Antibody Fv design against the PNT domain of GA-binding protein alpha

The target is the PNT domain of the human GA-binding protein alpha chain, an ETS family transcription factor. Its site is a mostly helical surface with adjoining loops, where hydrophobic side chains lie among charged and polar ones.

Target sequence: AALEGYRKEQERLGIPYDPIQWSTDQVLHWVVWVMKEFSMTDIDLTTLNISGRELCSLNQEDFFQRVPRGEILWSHLELLRKYV

Starting Fv: VH: QITLKESGPTLVKPTQTLTLTCTFSGFSLAADLGAVSWIRQPPGKALEWLASIWLTEYIDYNPSLKSRLTVTKDTSKNQVVLTMTNMDPVDTATYYCARMKGLRLDYWGQGTLVTVSS VL: DIQMTQSPSSLSTSVGDRVTITCRASQDITNSLAWYQQKPGKAPKLLIYDASTLQSGVASRFSGSGSGTDFTFTISSLQPEDVATYFCQQSRSYPFTFGQGTKLEIK

Modelled complex:
């Protein structure tokens, strides 16, 4: 369900399926999309002004230090990466 | 060619509400991954970021002005609208809209001067 | 809020000269800095982002360097069309803030 929702958005906007290939703009679009889809608040977008390669290099501990309330984002990223 | 153009009143009285429209051509707000930002420059002072609205209509606001600002997007008209309440002479400035990609402002409008006085 | 301080406030130099403008952040902004050019009556133009990355279509005589708190913008050989005000912008932390600008003139 969550995977299918973003896959449709990726196809509509031409965003690569594999997050490691994302530009900074594609990373930020993904973040704001997840925020809207899951009614999230309190995510500071300046913490994720990074490339997909940089995003995918973060382990879980580093990610949560950067994005303290990023549990849904982390889980969604793991899902996207698993089903590349 | 990507262009942005600000439109709205050039003179506003104190306490009134300012409404400015940014109209885009050369790209579609319905498909643009970034955000649209509003920025102002008081005469002789540094630029001040006001707000940014994303494709999903999520909005980042300058905290010092948040209570006075509303930003909306009309993708069918390719427009973004800024509303700023309770205008004061200190709000006299040139107001710009700009496209934001990677948290940088790659295309700007020409700006519109808004004067707030009696 | 992160304050951005530019120096000098104005600069007058000759065609062909090397121009250096600095921007100092009140706290560490890593490389989250952009440089803009604005000519009178015209829209600002993005020149440099991420401190040192040249925007597509921008002349190679423009460059940027630095990280942390101290940043430098350089024009390697000043051209007549480079007369403008230049300003920096940080995007490390909300609210995004700008330097006050440097007015560049030709002698």
């Amino acid at each position: 369900a969550a995977l299918e929702g973003y896959r449709k958005e990726q196809e509509r906007l031409g965003i690569p399926y594999d997050p490691i290939q994302w530009s900074t703009d594609q990373v930020l679009h993904w973040v704001v999309w997840v925020m809207k889809e899951f009614s999230m608040t309190d995510i500071d977008l300046t913490t994720l002004n990074i490339s997909g390669r940089e995003l995918c290099s973060l382990n879980q501990e580093d990610f949560f230090q950067r994005v303290p309330r990023g549990e849904i984002l982390w889980s969604h990223l793991e899902l996207l990466r698993k089903y590349v | 060619q990507i262009t942005l153009k600000e439109s709205g009143p050039t003179l506003v009285k104190p306490t009134q509400t300012l409404t400015l429209t940014c109209t885009f051509s050369g790209f579609s707000l319905a498909a643009d991954l970034g955000a649209v930002s509003w920025i102002r420059q008081p005469p002789g002072k540094a630029l001040e970021w006001l707000a940014s609205i994303w494709l999903t209509e999520y909005i980042d606001y300058n905290p010092s002005l948040k209570s006075r600002l509303t930003v909306t997007k009309d993708t069918s008209k390719n427009q973004v609208v800024l509303t700023m309440t309770n205008m004061d002479p200190v709000d006299t400035a040139t107001y710009y809209c700009a496209r934001m990609k990677g948290l940088r402002l790659d295309y700007w409008g020409q700006g519109t001067l808004v004067t707030v006085s009696s | 809020d992160i304050q951005m301080t530019q120096s000098p406030s104005s600069l007058s130099t000759s065609v062909g000269d090397r121009v250096t403008i600095t921007c100092r952040a009140s706290q560490d902004i890593t490389n989250s800095l952009a440089w803009y050019q604005q000519k009178p009556g015209k829209a600002p133009k993005l020149l440099i982002y991420d401190a040192s990355t040249l925007q597509s279509g921008v002349a190679s005589r423009f460059s940027g360097s630095g990280s942390g708190t101290d940043f430098t913008f350089t024009i390697s050989s000043l051209q007549p069309e480079d007369v403008a005000t230049y300003f920096c912008q940080q995007s490390r932390s909300y609210p995004f803030t700008f330097g006050q600008g440097t007015k560049l003139e030709i002698k």

Residues are numbered sequentially along each chain, not by an antibody scheme. Binder residues are marked VH or VL, and unmarked residues belong to the target. All structures and binding changes described here are computed predictions, not observations.

Candidate 1. The changes are VH L33P and VL R92G. In CDR-H1, VH Leu33 rests against Leu13, Ile15, Gln26 and His29, while VL Arg92 in CDR-L3 makes a backbone hydrogen bond to Thr46. Engagement of the target by this variant is predicted to intensify, and it becomes the parent sequence for subsequent changes. VH Pro33 keeps only His29, but VH Leu55 gains His29 and VH Thr56 gains Trp33. VL Gly92 preserves the Thr46 bond, which needs no side chain. Better seating of CDR-H2 may explain the gain, though neither change is tested alone.

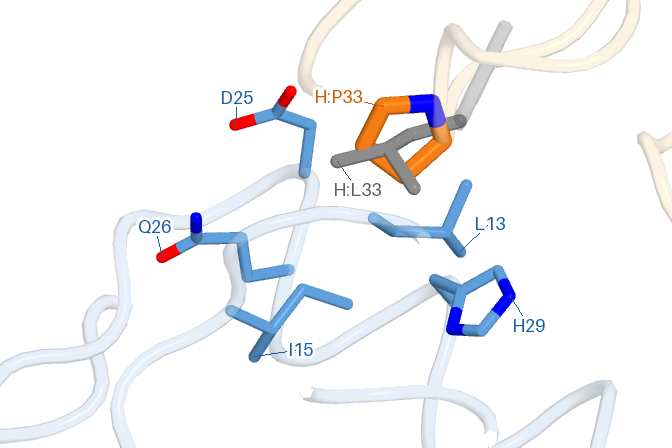
VH L33P, with the old side chain in gray, the new one in orange, and target residues Leu13, Ile15, Asp25, Gln26 and His29 in blue. The close-ups each come from a single predicted structure, whose polar contacts are dashed; the text counts only contacts that most of the models share.

Candidate 2. VL S52T comes with VL Y94F. VL Ser52 in CDR-L2 has no lasting target contact, and VL Tyr94 in CDR-L3 lies against Leu45 and Thr46. The variant is expected to lose much affinity, so the parent sequence stays. VL Thr52 remains uninvolved, and VL Phe94 keeps only Thr46. New polar contacts form elsewhere, but VH Ala30 loses its backbone hydrogen bond to Arg12 and VH Trp54 leaves Leu28. Removing the tyrosine hydroxyl may shift how the whole Fv sits.

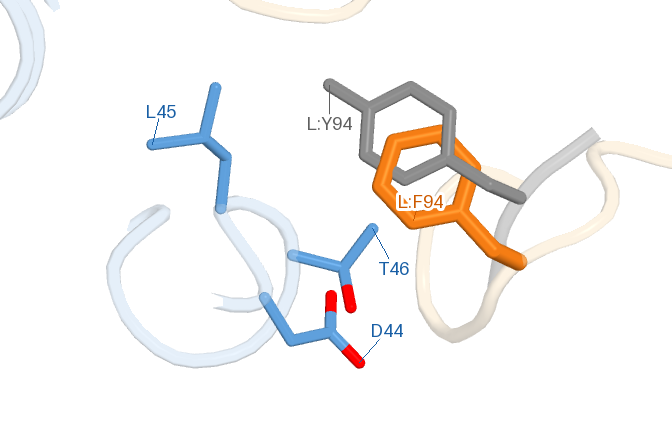
VL Y94F beside target residues Asp44, Leu45 and Thr46.

Candidate 3. VH P33H and VL G92L replace the proline touching His29 and the glycine bonded to Thr46. Assuming the binder acquires both, the modelled complex is far less stable, and neither is kept. No reliable pose emerges, so the new contacts are unknown. Either larger side chain could disturb the shape or fit of its loop.

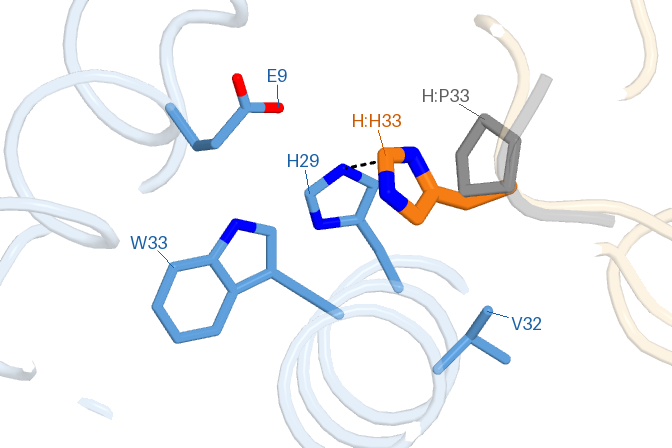
VH P33H, with the old binder laid onto the new pose, near target residues Glu9, His29, Val32 and Trp33.

Candidate 4. VH A31D and VH P33V both fall in CDR-H1, where the alanine grazes Leu13 and the proline meets His29. In this variant, predicted binding is weaker than in the parent sequence, which is retained. VH Asp31 forms a salt bridge with Arg12, and VH Val33 touches His29 and Val32. However, VH Trp54 loses Leu28, and VH Leu55 loses Leu13 and His29. The added charge pairing, probably exposed to water, may not repay the lost CDR-H2 packing.

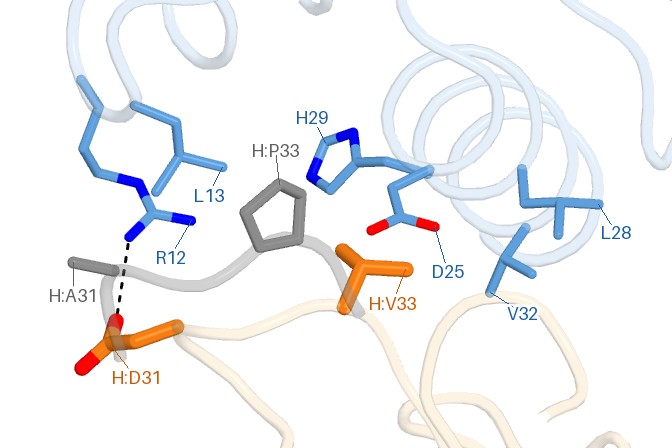
VH A31D and VH P33V with target residues Arg12, Leu13, His29 and Val32.

Candidate 5. VH L55Q is paired with VL Y94L. The CDR-H2 leucine contacts Leu13 and His29, and the tyrosine contacts Leu45 and Thr46. Computed engagement of the target wanes sharply, and the pair is dropped. VH Gln55 keeps both neighbours and adds a hydrogen bond to His29, while VL Leu94 holds only Thr46. The bond from VH Ala30 to Arg12 disappears, as in candidate 2. Loss of the tyrosine is a plausible shared cause, although partly burying a polar glutamine could also carry a cost.

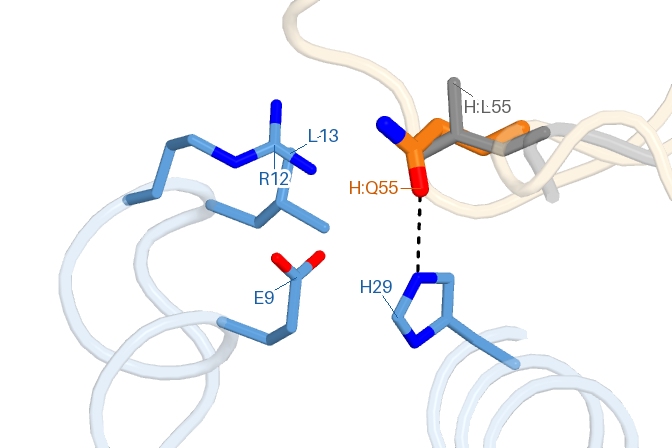
VH L55Q among target residues Glu9, Arg12, Leu13 and His29.

Candidate 6. VH P33K and VH Y58W replace the proline on His29 and a CDR-H2 tyrosine lying on Val32 and Met35. The variant is predicted to lose a great deal of affinity and is set aside. Its placement is too uncertain to assign contacts. As in candidate 3, a large polar residue at VH position 33 may fit poorly, but the bulkier tryptophan could equally be responsible.

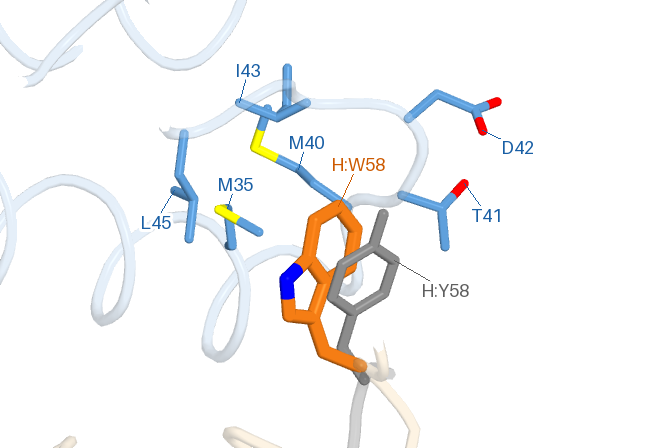
VH Y58W, with the old binder superposed on the new pose, near target residues Met35, Met40, Ile43 and Leu45.

Candidate 7. The changes are VH T56L and VL S32K. VH Thr56 touches Val32, Trp33 and Lys36, with a backbone hydrogen bond to Lys36, whereas VL Ser32 in CDR-L1 has no consistent partner. With both changes, the complex is expected to be more stable, and this becomes the parent sequence. VH Leu56 retains the threonine's contacts and adds His29, while VL Lys32 hydrogen-bonds to the Asn49 backbone. Leucine probably fills this largely nonpolar helical patch better, and lysine spans a gap that serine cannot. Either or both may contribute.

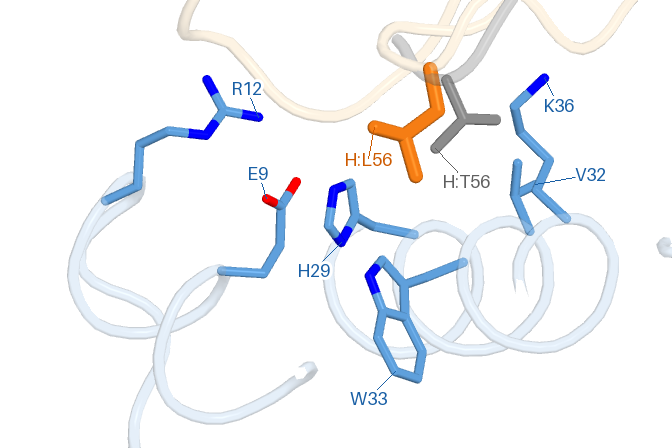
VH T56L with target residues His29, Val32, Trp33 and Lys36.

Candidate 8. VH K101R accompanies VL Y94F. VH Lys101 in CDR-H3 leans on Asp25, and VL Tyr94 now touches Asp44, Leu45 and Thr46. In this variant, the modelled hold on the target is weaker than in the parent sequence, so neither change carries forward. Both new residues keep the same neighbours, and the contacts do not explain the decline.

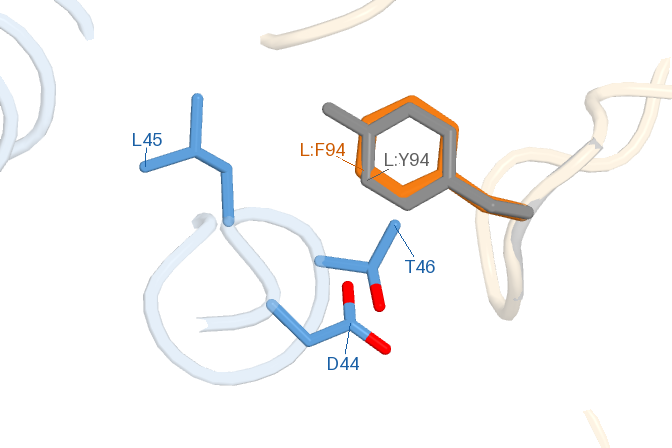
VL Y94F alongside target residues Asp44, Leu45 and Thr46.

Candidate 9. VH K101R is combined with VH R104Y, also in CDR-H3. The lysine contacts Asp25, while VH Arg104 has no persistent target contact. Engagement is predicted to wane, and the parent sequence stands. VH Arg101 forms a salt bridge with Asp25, and VH Tyr104 only brushes Asn49. VH Asp32 also comes close to Asp25, so repulsion between the two acids, with one fewer positive charge in CDR-H3, may outweigh the bridge.

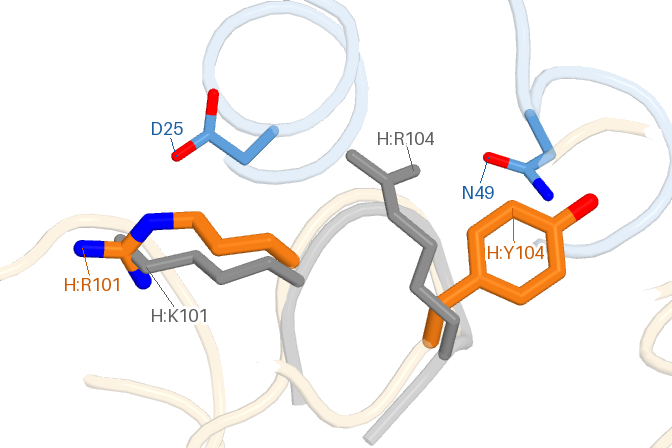
VH K101R and VH R104Y with target residues Asp25 and Asn49.

Candidate 10. VH L55W and VH Y58N alter CDR-H2, where the leucine now touches Leu13 and the tyrosine covers Val32, Met35 and Leu45. The variant is expected to keep roughly the affinity of the parent sequence and does not replace it. VH Trp55 settles against His29 and Val32, while VH Asn58 scarcely reaches the tyrosine's former partners. The backbone bond to Arg12 passes from VH Ala30 to VH Ala31, and the one from VH Leu56 to Lys36 is lost. Packing by the tryptophan may offset what the smaller asparagine gives up.

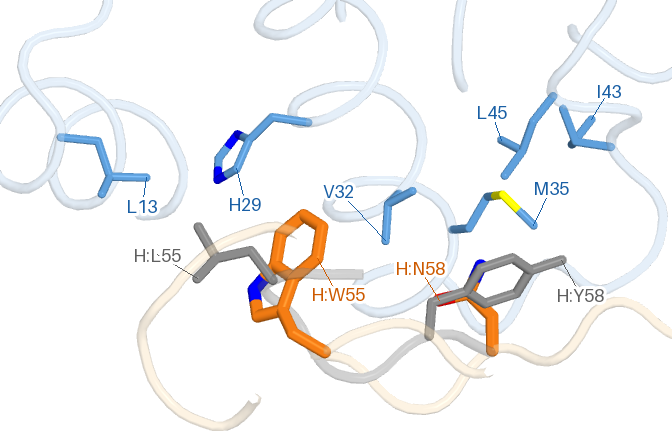
VH L55W and VH Y58N with target residues Leu13, His29, Val32, Met35 and Leu45.

Candidate 11. VH A31T and VH K101R replace the alanine skimming Leu13 and the lysine against Asp25. Assuming the binder takes both, the computed complex is more stable, making this the new parent sequence. Each new residue has the same contacts as its predecessor, while VH Pro33 gains Asp25 and VH Trp54 loses Val32. The contacts offer no clear cause, though CDR-H1 may settle differently. Since VH K101R also appears in candidates 8 and 9, its value seems to depend on its companion change, or the threonine supplies the gain.

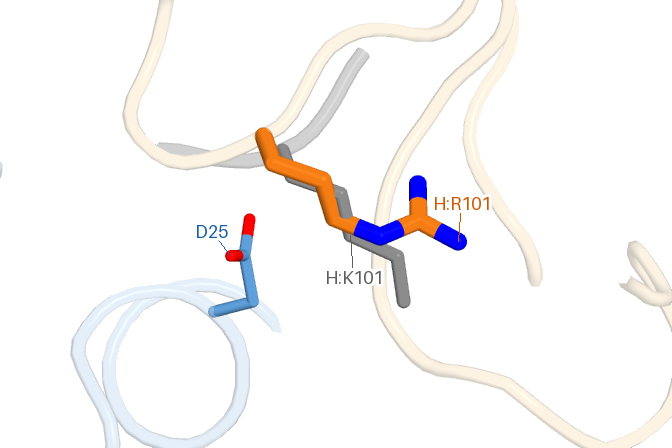
VH K101R next to target residue Asp25.

Candidate 12. The changes are VH W54F and VL K32S. The CDR-H2 tryptophan sits on Leu28 and Leu45, and the lysine bonds to the Asn49 backbone. In this variant, predicted binding is weaker than in the parent sequence, and both changes are discarded. VH Phe54 keeps only Leu45, VL Ser32 has no stable contact, and the backbone bonds to Arg12 and Lys36 are lost. Both smaller side chains probably fall short of former partners, but their effects cannot be separated.

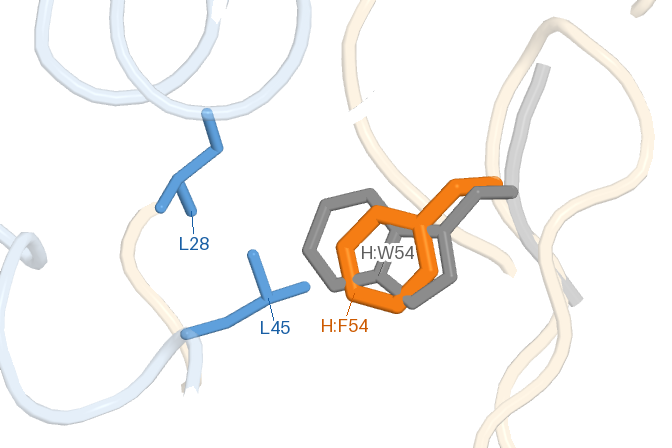
VH W54F with target residues Leu28 and Leu45.

Candidate 13. VH L56F comes with VL S91T. VH Leu56 contacts His29, Val32, Trp33 and Lys36, while VL Ser91 in CDR-L3 lightly touches Thr46 and Asn49. Modelled engagement falls steeply, leaving the parent sequence in place. VL Thr91 stays marginal. VH Phe56 adds Glu9 but loses the backbone bond to Lys36, and VH Tyr58 and VL Tyr94 lose Leu45 and Asp44, respectively. Candidate 10 tolerates losing that bond, so wider displacement by the rigid ring is a likelier explanation.

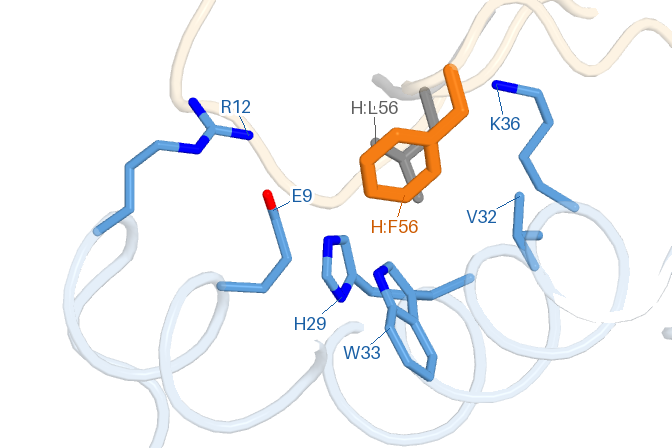
VH L56F among target residues Glu9, His29, Val32, Trp33 and Lys36.

Candidate 14. VH P33V and VL G92R replace the proline on Asp25 and His29 and the glycine whose backbone bonds to Thr46. The variant is predicted to keep about the same affinity, and the parent sequence is unchanged. Both new residues preserve those contacts, and VL Phe96 gains Thr46. Compact valine can apparently stand in for proline here, while the Thr46 bond accepts either glycine or arginine.

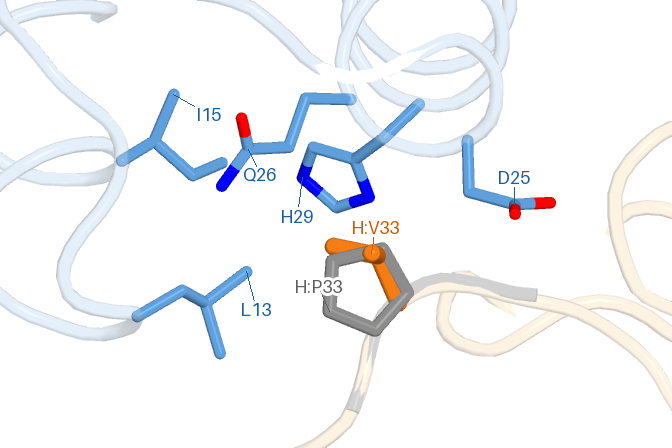
VH P33V with target residues Leu13, Ile15, Asp25, Gln26 and His29.

The best design overall is candidate 11, which is predicted to bind far better than the starting Fv. It carries VH A31T, L33P, T56L and K101R, together with VL S32K and R92G.

Final sequence: VH: QITLKESGPTLVKPTQTLTLTCTFSGFSLATDPGAVSWIRQPPGKALEWLASIWLLEYIDYNPSLKSRLTVTKDTSKNQVVLTMTNMDPVDTATYYCARMRGLRLDYWGQGTLVTVSS VL: DIQMTQSPSSLSTSVGDRVTITCRASQDITNKLAWYQQKPGKAPKLLIYDASTLQSGVASRFSGSGSGTDFTFTISSLQPEDVATYFCQQSGSYPFTFGQGTKLEIK

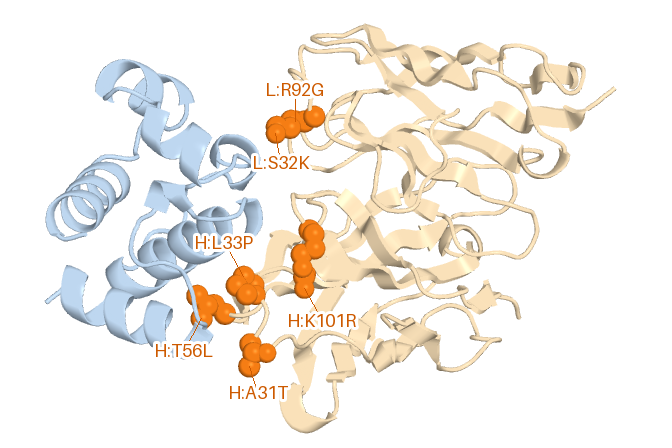
The final complex, with the target in pale blue, the binder in pale orange, and side chains that differ from the start as orange spheres.

For this target, the predictions favor well-fitted hydrophobic side chains along the helix spanning Asp25 to Lys36. That means a compact proline, or possibly valine, at VH position 33, VH Trp54 against Leu28 and Leu45, and VH Leu56 across His29, Val32, Trp33 and Lys36. VH Tyr58 and VH Leu103 extend this surface, although the tyrosine can give way to asparagine when VH position 55 is tryptophan.

Around that core, they favor VL Tyr94 beside Asp44 and Thr46, a long hydrogen-bond donor such as VL Lys32 at Asn49, and VH Arg101 against Asp25 when paired with VH Thr31. Backbone bonds from VH Ala30 to Arg12, VH Gly102 to Asp25 and Asn49, and VL Gly92 to Thr46 complete the interface.

The predictions disfavor variants with histidine or lysine at VH position 33, phenylalanine at VH position 54 or 56, or phenylalanine or leucine in place of VL Tyr94, though all this evidence comes from paired changes. They also favor preserving packing and backbone bonds over trading them for an extra salt bridge or side-chain hydrogen bond.